Client: My target is a TIR domain-containing protein from Gammaproteobacteria, and the binder is a nanobody.

Target sequence: MKIFVSYTTRDSIINHQSLAALVEPISIFGKPFIDLIHNDSEDKQARVESELKESNILLLLRTNSIQYSKWVKWEVTTALNLGIPIKMINVENMMPTNSQLIAAIQG

Starting nanobody: QWQLVESGGGLVQAGGSLRLSCTASGFTFSEYIMGWYRQTAGNEREWVAFINIFGGTLYADSVKGRFTISRDNAKNTVYLQMNSLKPEDTAVYYCAALGPYRLRLSWGQGTPVTVSS

Here is the predicted structure of the unmutated complex.
């Protein structure tokens, strides 16, 4: 089970530390790919495309500025074209709880 | 024929312990994430604990430190050791299996647990 995490750092709640905290709970259900944490490749876009293409779900962290991210738009459009289910969590003032992560990943 | 059969529920005093068991058949148990849910009257079924195929565990905050999930792949069995039980733990407990491809959720008939004060 591969879980591609889609987000924008345009909203300060989304940062390296807050994303890293999601790794352990997501790892119970699948292998997370979080670009800021896991992408050590020289061609980052090629890595993102291969990881997304191999994923079973796209988990979207929907923050206030999400609509202004062309990266997120590309990831969502690509998931739709590939038939990869998109799971959304609304994120405003707090990162998702474990219960919200579980519900989105299962749902 | 796919099955999950829970056992070990019953009546116990607050502060006591119970061990729930769930035996699986009809699928490759070692490839499934196993878990426990519970449901109280008038409420939605809520997750309690999960254990993945590598032995990694996750617990609901309400049970962390009191409950322990474990698995024995040789016996196709997942366990929930429930210590320091509280009246709030009174529920029907369901064993759950999550499929390897889309985490498709399946569960058994449940085993009732009553914790008296």
């Amino acid at each position: 089970m591969k879980i591609f995490v889609s987000y924008t750092t345009r909203d300060s709640i989304i940062n390296h530390q807050s994303l890293a905290a999601l790794v352990e709970p997501i790892s119970i259900f699948g292998k997370p790919f979080i670009d800021l944490i896991h992408n050590d490749s020289e061609d980052k876009q090629a890595r993102v495309e291969s990881e997304l293409k191999e994923s079973n779900i796209l988990l979207l962290l929907r923050t206030n500025s999400i609509q202004y991210s062309k990266w997120v738009k590309w990831e969502v459009t690509t998931a739709l074209n590939l038939g990869i289910p998109i799971k959304m969590i609304n994120v405003e003032n707090m990162m998702p709880t474990n219960s919200q992560l579980i519900a989105a990943i299962q749902g | 024929q796919w099955q999950l059969v829970e056992s070990g529920g019953g009546l116990v005093q607050a502060g006591g312990s119970l061990r729930l068991s769930c035996t699986a058949s009809g699928f490759t148990f070692s490839e499934y994430i196993m878990g426990w849910y519970r449901q109280t009257a008038g409420n939605e079924r809520e997750w309690v604990a999960f254990i993945n195929i590598f032995g990694g565990t996750l617990y609901a905050d309400s049970v962390k430190g009191r409950f322990t999930i474990s698995r024995d792949n040789a016996k196709n069995t997942v366990y929930l050791q429930m210590n320091s039980l509280k009246p709030e733990d009174t529920a029907v407990y369901y064993c759950a299996a999550l499929g390897p491809y889309r985490l498709r959720l399946s569960w058994g008939q449940g085993t009732p647990v009553t914790v008296s004060s």

Where do they meet?

Consultant: At a mostly helical site, where the target's nonpolar Pro25, Ile28, Phe29 and Ile102 are joined by Met1 and the polar Asn98, Ser99 and Gln106. Alongside the nanobody's CDR loops, its framework residues Tyr37 and Trp47 hydrogen-bond to target Gln106 and Ser99, respectively. Numbering is sequential along each chain. All structures and binding effects here are computed, not measured.

Client: What do the nanobody mutations Leu58Met and Leu103Met do?

Consultant: Predicted affinity falls sharply, so the start remains our baseline, the best design so far. Leu58 in CDR2 rests on target Pro25, Ile28, Phe29 and Ile102, and Leu103 in CDR3 on target Met1 and Phe29. The variant has no reliable bound model, but flexible methionine may fit less snugly than branched leucine.

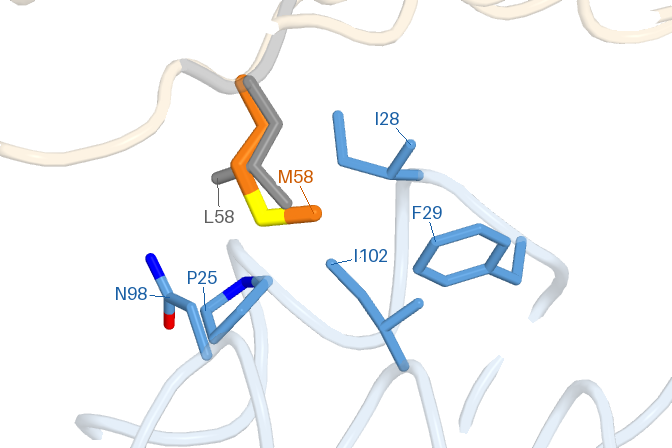
Leu58Met near target Pro25, Ile28, Phe29 and Ile102, with the old side chain gray, the new one orange and target residues blue. Only one of the repeated predictions is pictured each time, with dashes for its possible hydrogen bonds; a bond that most other predictions lack is treated as absent in the text.

Client: How about Phe50Ser with Asn52Asp?

Consultant: That ranks far lower. In the baseline's CDR2, Phe50 lies against target Phe29 and Ile102, and Asn52 against target Ile28. The new contacts are uncertain, though losing a ring and adding a charge both seem unsuited to this greasy patch.

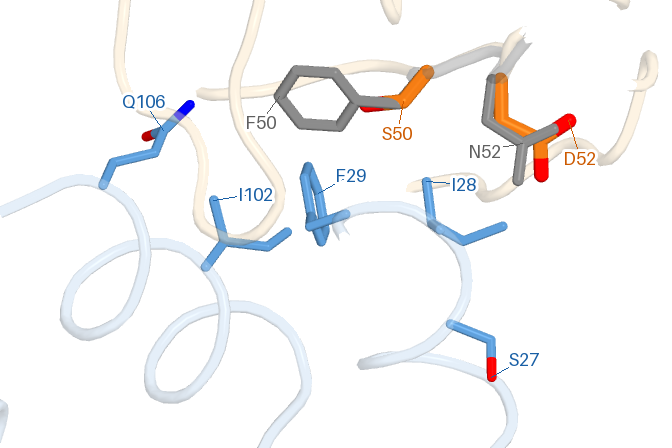
Phe50Ser and Asn52Asp overlaid on the baseline pose, near target Ile28, Phe29 and Ile102.

Client: And Phe50Ile, Asn52Ile and Thr57Ile?

Consultant: Computed binding goes down steeply, with no dependable placement. Besides the same two contact residues, this replaces CDR2's Thr57, which grazes target Ile28. Isoleucine is hydrophobic, so I infer that shape matters here as well as greasiness.

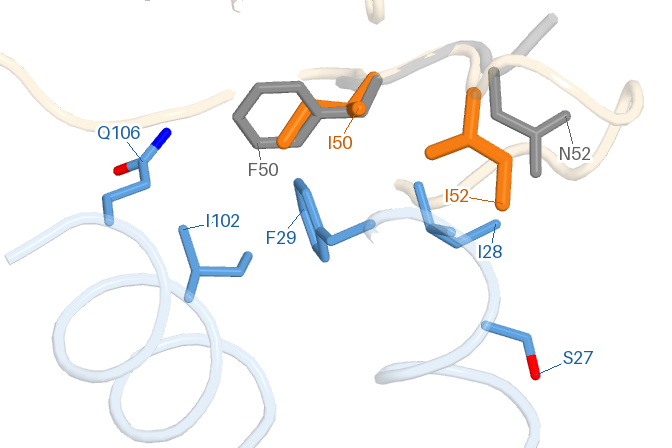
Phe50Ile and Asn52Ile overlaid on the baseline pose, near target Ile28, Phe29 and Ile102.

Client: What about Ile33Tyr with Thr57Asp?

Consultant: The pair is predicted to be strongly deleterious. Ile33 in CDR1 sits against target Phe29. Tyrosine might crowd that spot, and aspartate would bring charge near target Ile28, but the variant's position is unresolved.

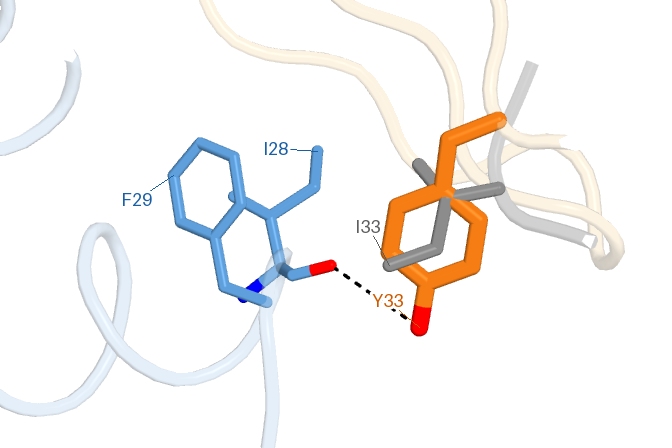
Ile33Tyr beside target Ile28 and Phe29.

Client: How do Phe50Gly and Leu98Gly fare?

Consultant: They rank far below the baseline, without a trustworthy complex. Leu98 in CDR3 contacts target Phe29 and Gln106, so both replaced side chains normally cover Phe29. Glycines probably leave gaps and loosen the backbone.

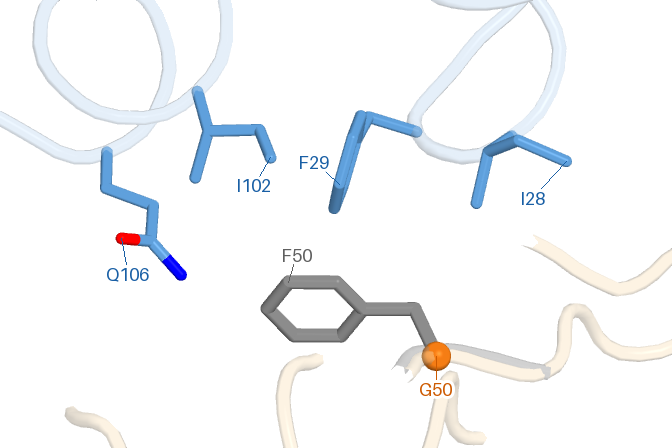
Phe50Gly overlaid on the baseline pose, near target Phe29 and Ile102.

Client: Suppose we take Ile33Leu, Leu58Tyr and Leu105Ile?

Consultant: That is predicted to weaken binding greatly, and the new interface is unclear. Leu105 in CDR3 only brushes target Gln106, whereas Ile33 and Leu58 both press on target Phe29. Altered branching or a bulky phenol could upset that packing.

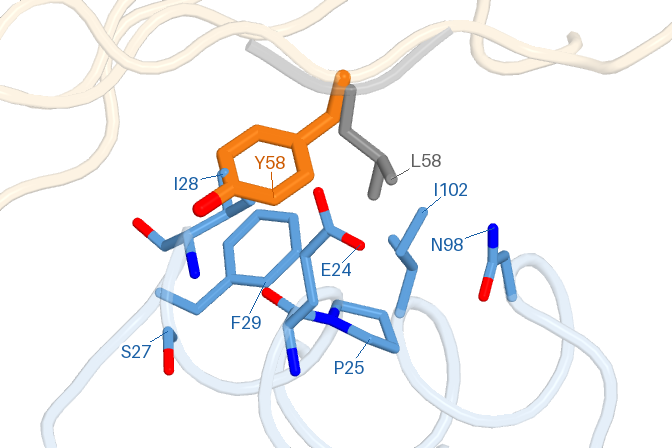
Leu58Tyr overlaid on the baseline pose, near target Pro25, Ile28, Phe29 and Ile102.

Client: What of Ile33Phe, Asn52Leu and Thr57Met?

Consultant: Predicted affinity falls a long way. The original residues meet target Phe29 and Ile28, while their replacements cannot be placed reliably. All the new side chains are nonpolar, but their extra bulk may not fit.

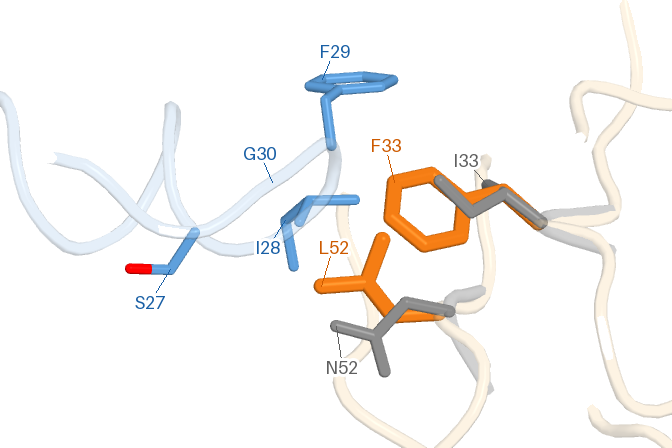
Ile33Phe and Asn52Leu overlaid on the baseline pose, near target Ser27, Ile28 and Phe29.

Client: And Ile33Trp, Asn52Tyr and Leu103Trp?

Consultant: This variant ranks much lower. Large rings replace the smaller side chains lying on target Met1, Ile28 and Phe29. Crowding is plausible, although no convincing bound structure shows it.

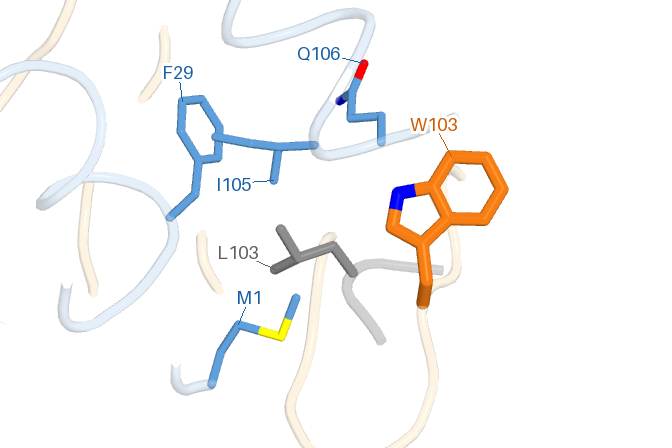
Leu103Trp overlaid on the baseline pose, near target Met1, Phe29 and Gln106.

Client: What happens with Ile33Val, Gly56Ser and Thr57Val?

Consultant: They are predicted to be roughly neutral, and the baseline stays. Val33 keeps isoleucine's contact with target Phe29, probably because it is similarly branched and nonpolar. CDR2 positions 56 and 57 skim target Ile28 both before and after.

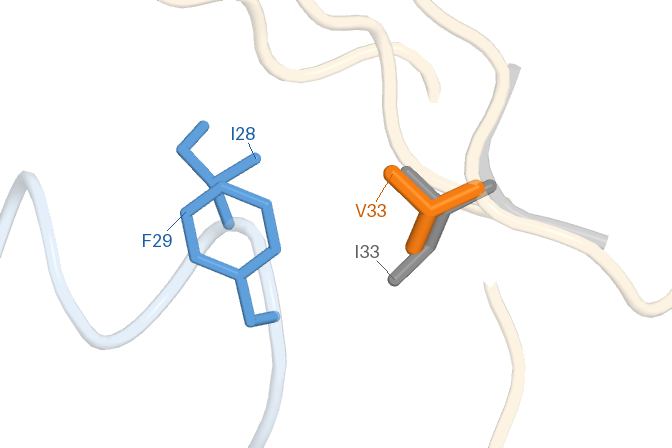
Ile33Val beside target Ile28 and Phe29.

Client: How about Leu58Trp, Leu98Thr and Pro100Tyr?

Consultant: Computed binding goes far down, leaving the docking uncertain. Tryptophan may overfill Leu58's place, and threonine offers target Phe29 less nonpolar surface. Pro100 in CDR3 hardly reaches target Met1, but replacing it could reshape the loop.

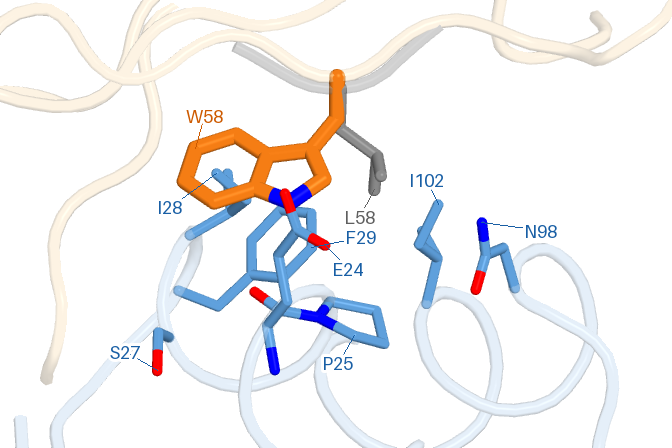
Leu58Trp overlaid on the baseline pose, near target Pro25, Ile28, Phe29 and Ile102.

Client: And Thr57Val with Leu58Lys?

Consultant: Predicted affinity falls heavily, and no clear binding mode emerges. Thr57Val also appears in the neutral variant, so suspicion leans toward Leu58Lys, though it is not isolated. Burying lysine's charge among target Pro25, Ile28, Phe29 and Ile102 would probably be costly.

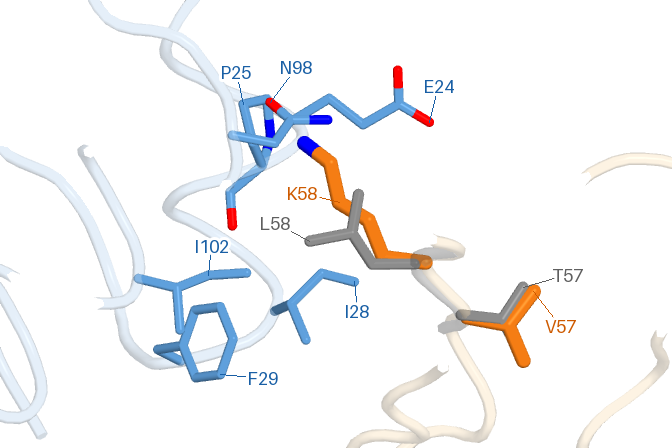
Leu58Lys and Thr57Val overlaid on the baseline pose, near target Pro25, Ile28 and Phe29.

Client: What do Ile33Leu and Thr57Glu give?

Consultant: A much lower rank, with the new contacts undetermined. Leucine may meet target Phe29 less neatly than isoleucine or valine, or glutamate may be unwelcome beside target Ile28. The pair cannot separate those explanations.

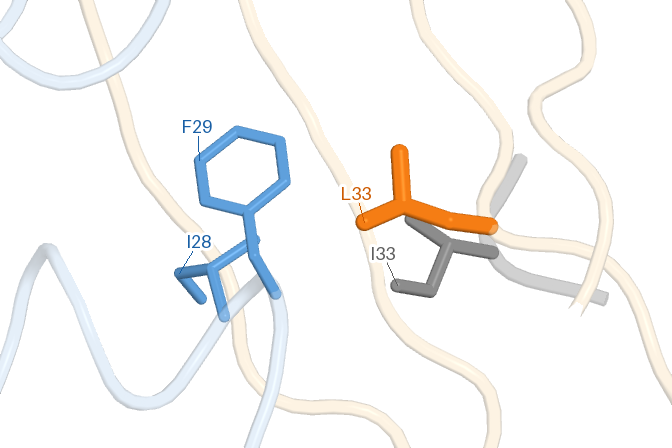
Ile33Leu beside target Ile28 and Phe29.

Client: What about Tyr101Val and Leu103Glu in CDR3?

Consultant: Together they are predicted to weaken binding severely. Tyr101 has no lasting target contact, while Leu103 covers target Met1 and Phe29. A carboxylate seems a poor partner for those nonpolar residues, though the modelled complex is too uncertain to confirm that.

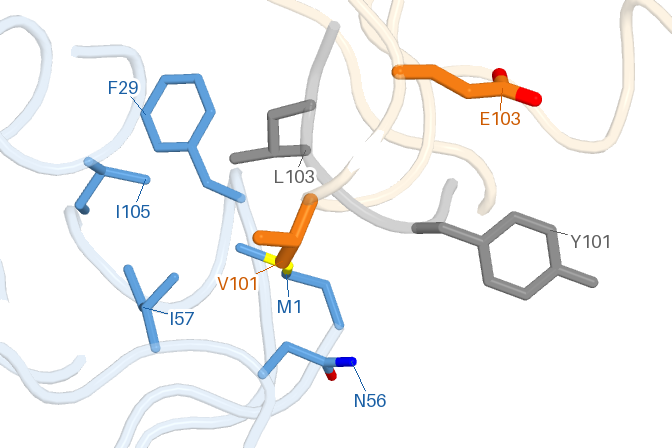
Leu103Glu and Tyr101Val overlaid on the baseline pose, near target Met1 and Phe29.

Client: And Ile33Val, Asn52Leu and Arg102His?

Consultant: The set is predicted to be highly deleterious, with no settled orientation. Val33 can maintain contact with target Phe29, as the neutral variant shows, and CDR3's Arg102 merely grazes target Met1. That points tentatively to Asn52Leu, which removes a polar amide beside target Ile28.

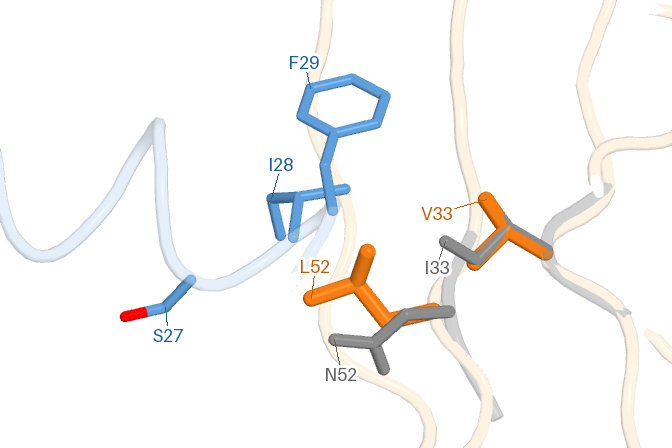
Asn52Leu and Ile33Val overlaid on the baseline pose, near target Ser27, Ile28 and Phe29.

Client: How do Leu98Met and Gly99Ser fare?

Consultant: They rank higher, and this variant becomes the baseline. Binder Met98 retains leucine's contact with target Phe29 but gives up Gln106, against which binder Leu105 now settles. Binder position 99 has no persistent target contact either way. CDR3 may sit more favorably, but neither mutation can take the credit alone.

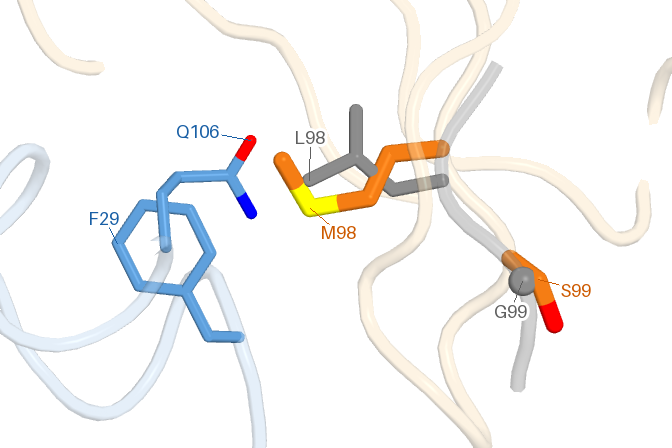
Leu98Met and Gly99Ser with target Phe29 and Gln106.

Client: On that baseline, what about Gly56Arg, Pro100Gln and Leu105Pro?

Consultant: Predicted affinity rises greatly, and all three are kept. Arg56 brushes target Ser27 as well as Ile28. Gln100 skims only target Met1, where the baseline's proline also skims Phe29, and Pro105 keeps leucine's contact with target Gln106.

Those small differences hardly explain the gain, but other contacts shift too. Binder Phe50 adds packing against target Ile28, binder Asn52 hydrogen-bonds to the backbone of target Ser27, and binder Leu103 reaches target Gln106. Meanwhile, binder Met98 leaves target Phe29. I infer that the loops reseat, perhaps helped by proline's rigidity, though the individual contributions are unknown.

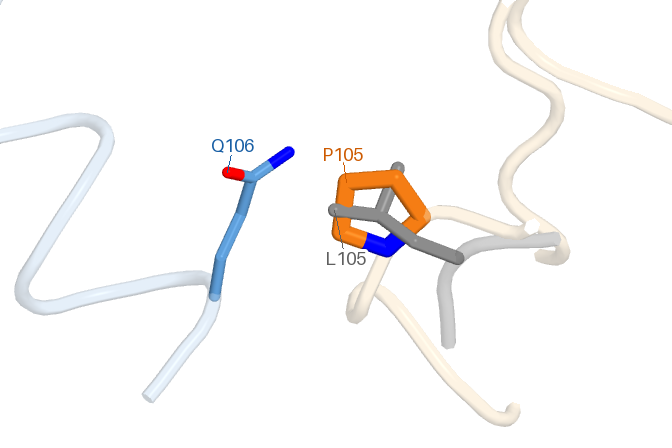
Leu105Pro beside target Gln106.

Client: Which design is best overall?

Consultant: The one carrying Gly56Arg, Leu98Met, Gly99Ser, Pro100Gln and Leu105Pro. It ranks far above the start, and its interface is confidently predicted.

Final sequence: QWQLVESGGGLVQAGGSLRLSCTASGFTFSEYIMGWYRQTAGNEREWVAFINIFGRTLYADSVKGRFTISRDNAKNTVYLQMNSLKPEDTAVYYCAAMSQYRLRPSWGQGTPVTVSS

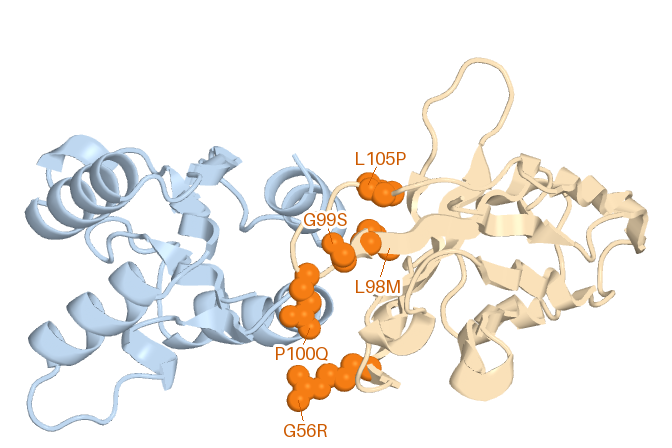
The final complex, with the target pale blue, the binder pale orange and side chains that differ from the start as orange spheres.

Client: So what does this target want from a binder?

Consultant: The predictions favor closely fitted nonpolar side chains over its hydrophobic patch. In the best design, binder Ile33 and Phe50 cover target Ile28 and Phe29, with Phe50 also on target Ile102. Binder Leu58 covers target Pro25 and Ile28, and binder Leu103 covers target Met1, Phe29 and Gln106. That suggests a compact beta-branched residue at 33, an aromatic ring at 50, and leucines at 58 and 103.

They also favor hydrogen bonds around that patch: binder Asn52 to the target's Ser27 backbone, binder Trp47 to target Ser99, and binder Tyr37 and the Leu103 backbone to target Gln106. Trp47 additionally lies against target Asn98 and Ile102, and binder Pro105 against Gln106.

The predicted gains come from combined changes at binder positions 56, 98, 99, 100 and 105, with the central residues retained. The predictions argue against charges at 52, 57, 58 or 103, large rings at 33, 52, 58 or 103, and shrinking Phe50. Even methionines at 58 and 103 together rank far lower. Since every variant combines mutations, each single-position preference remains an inference.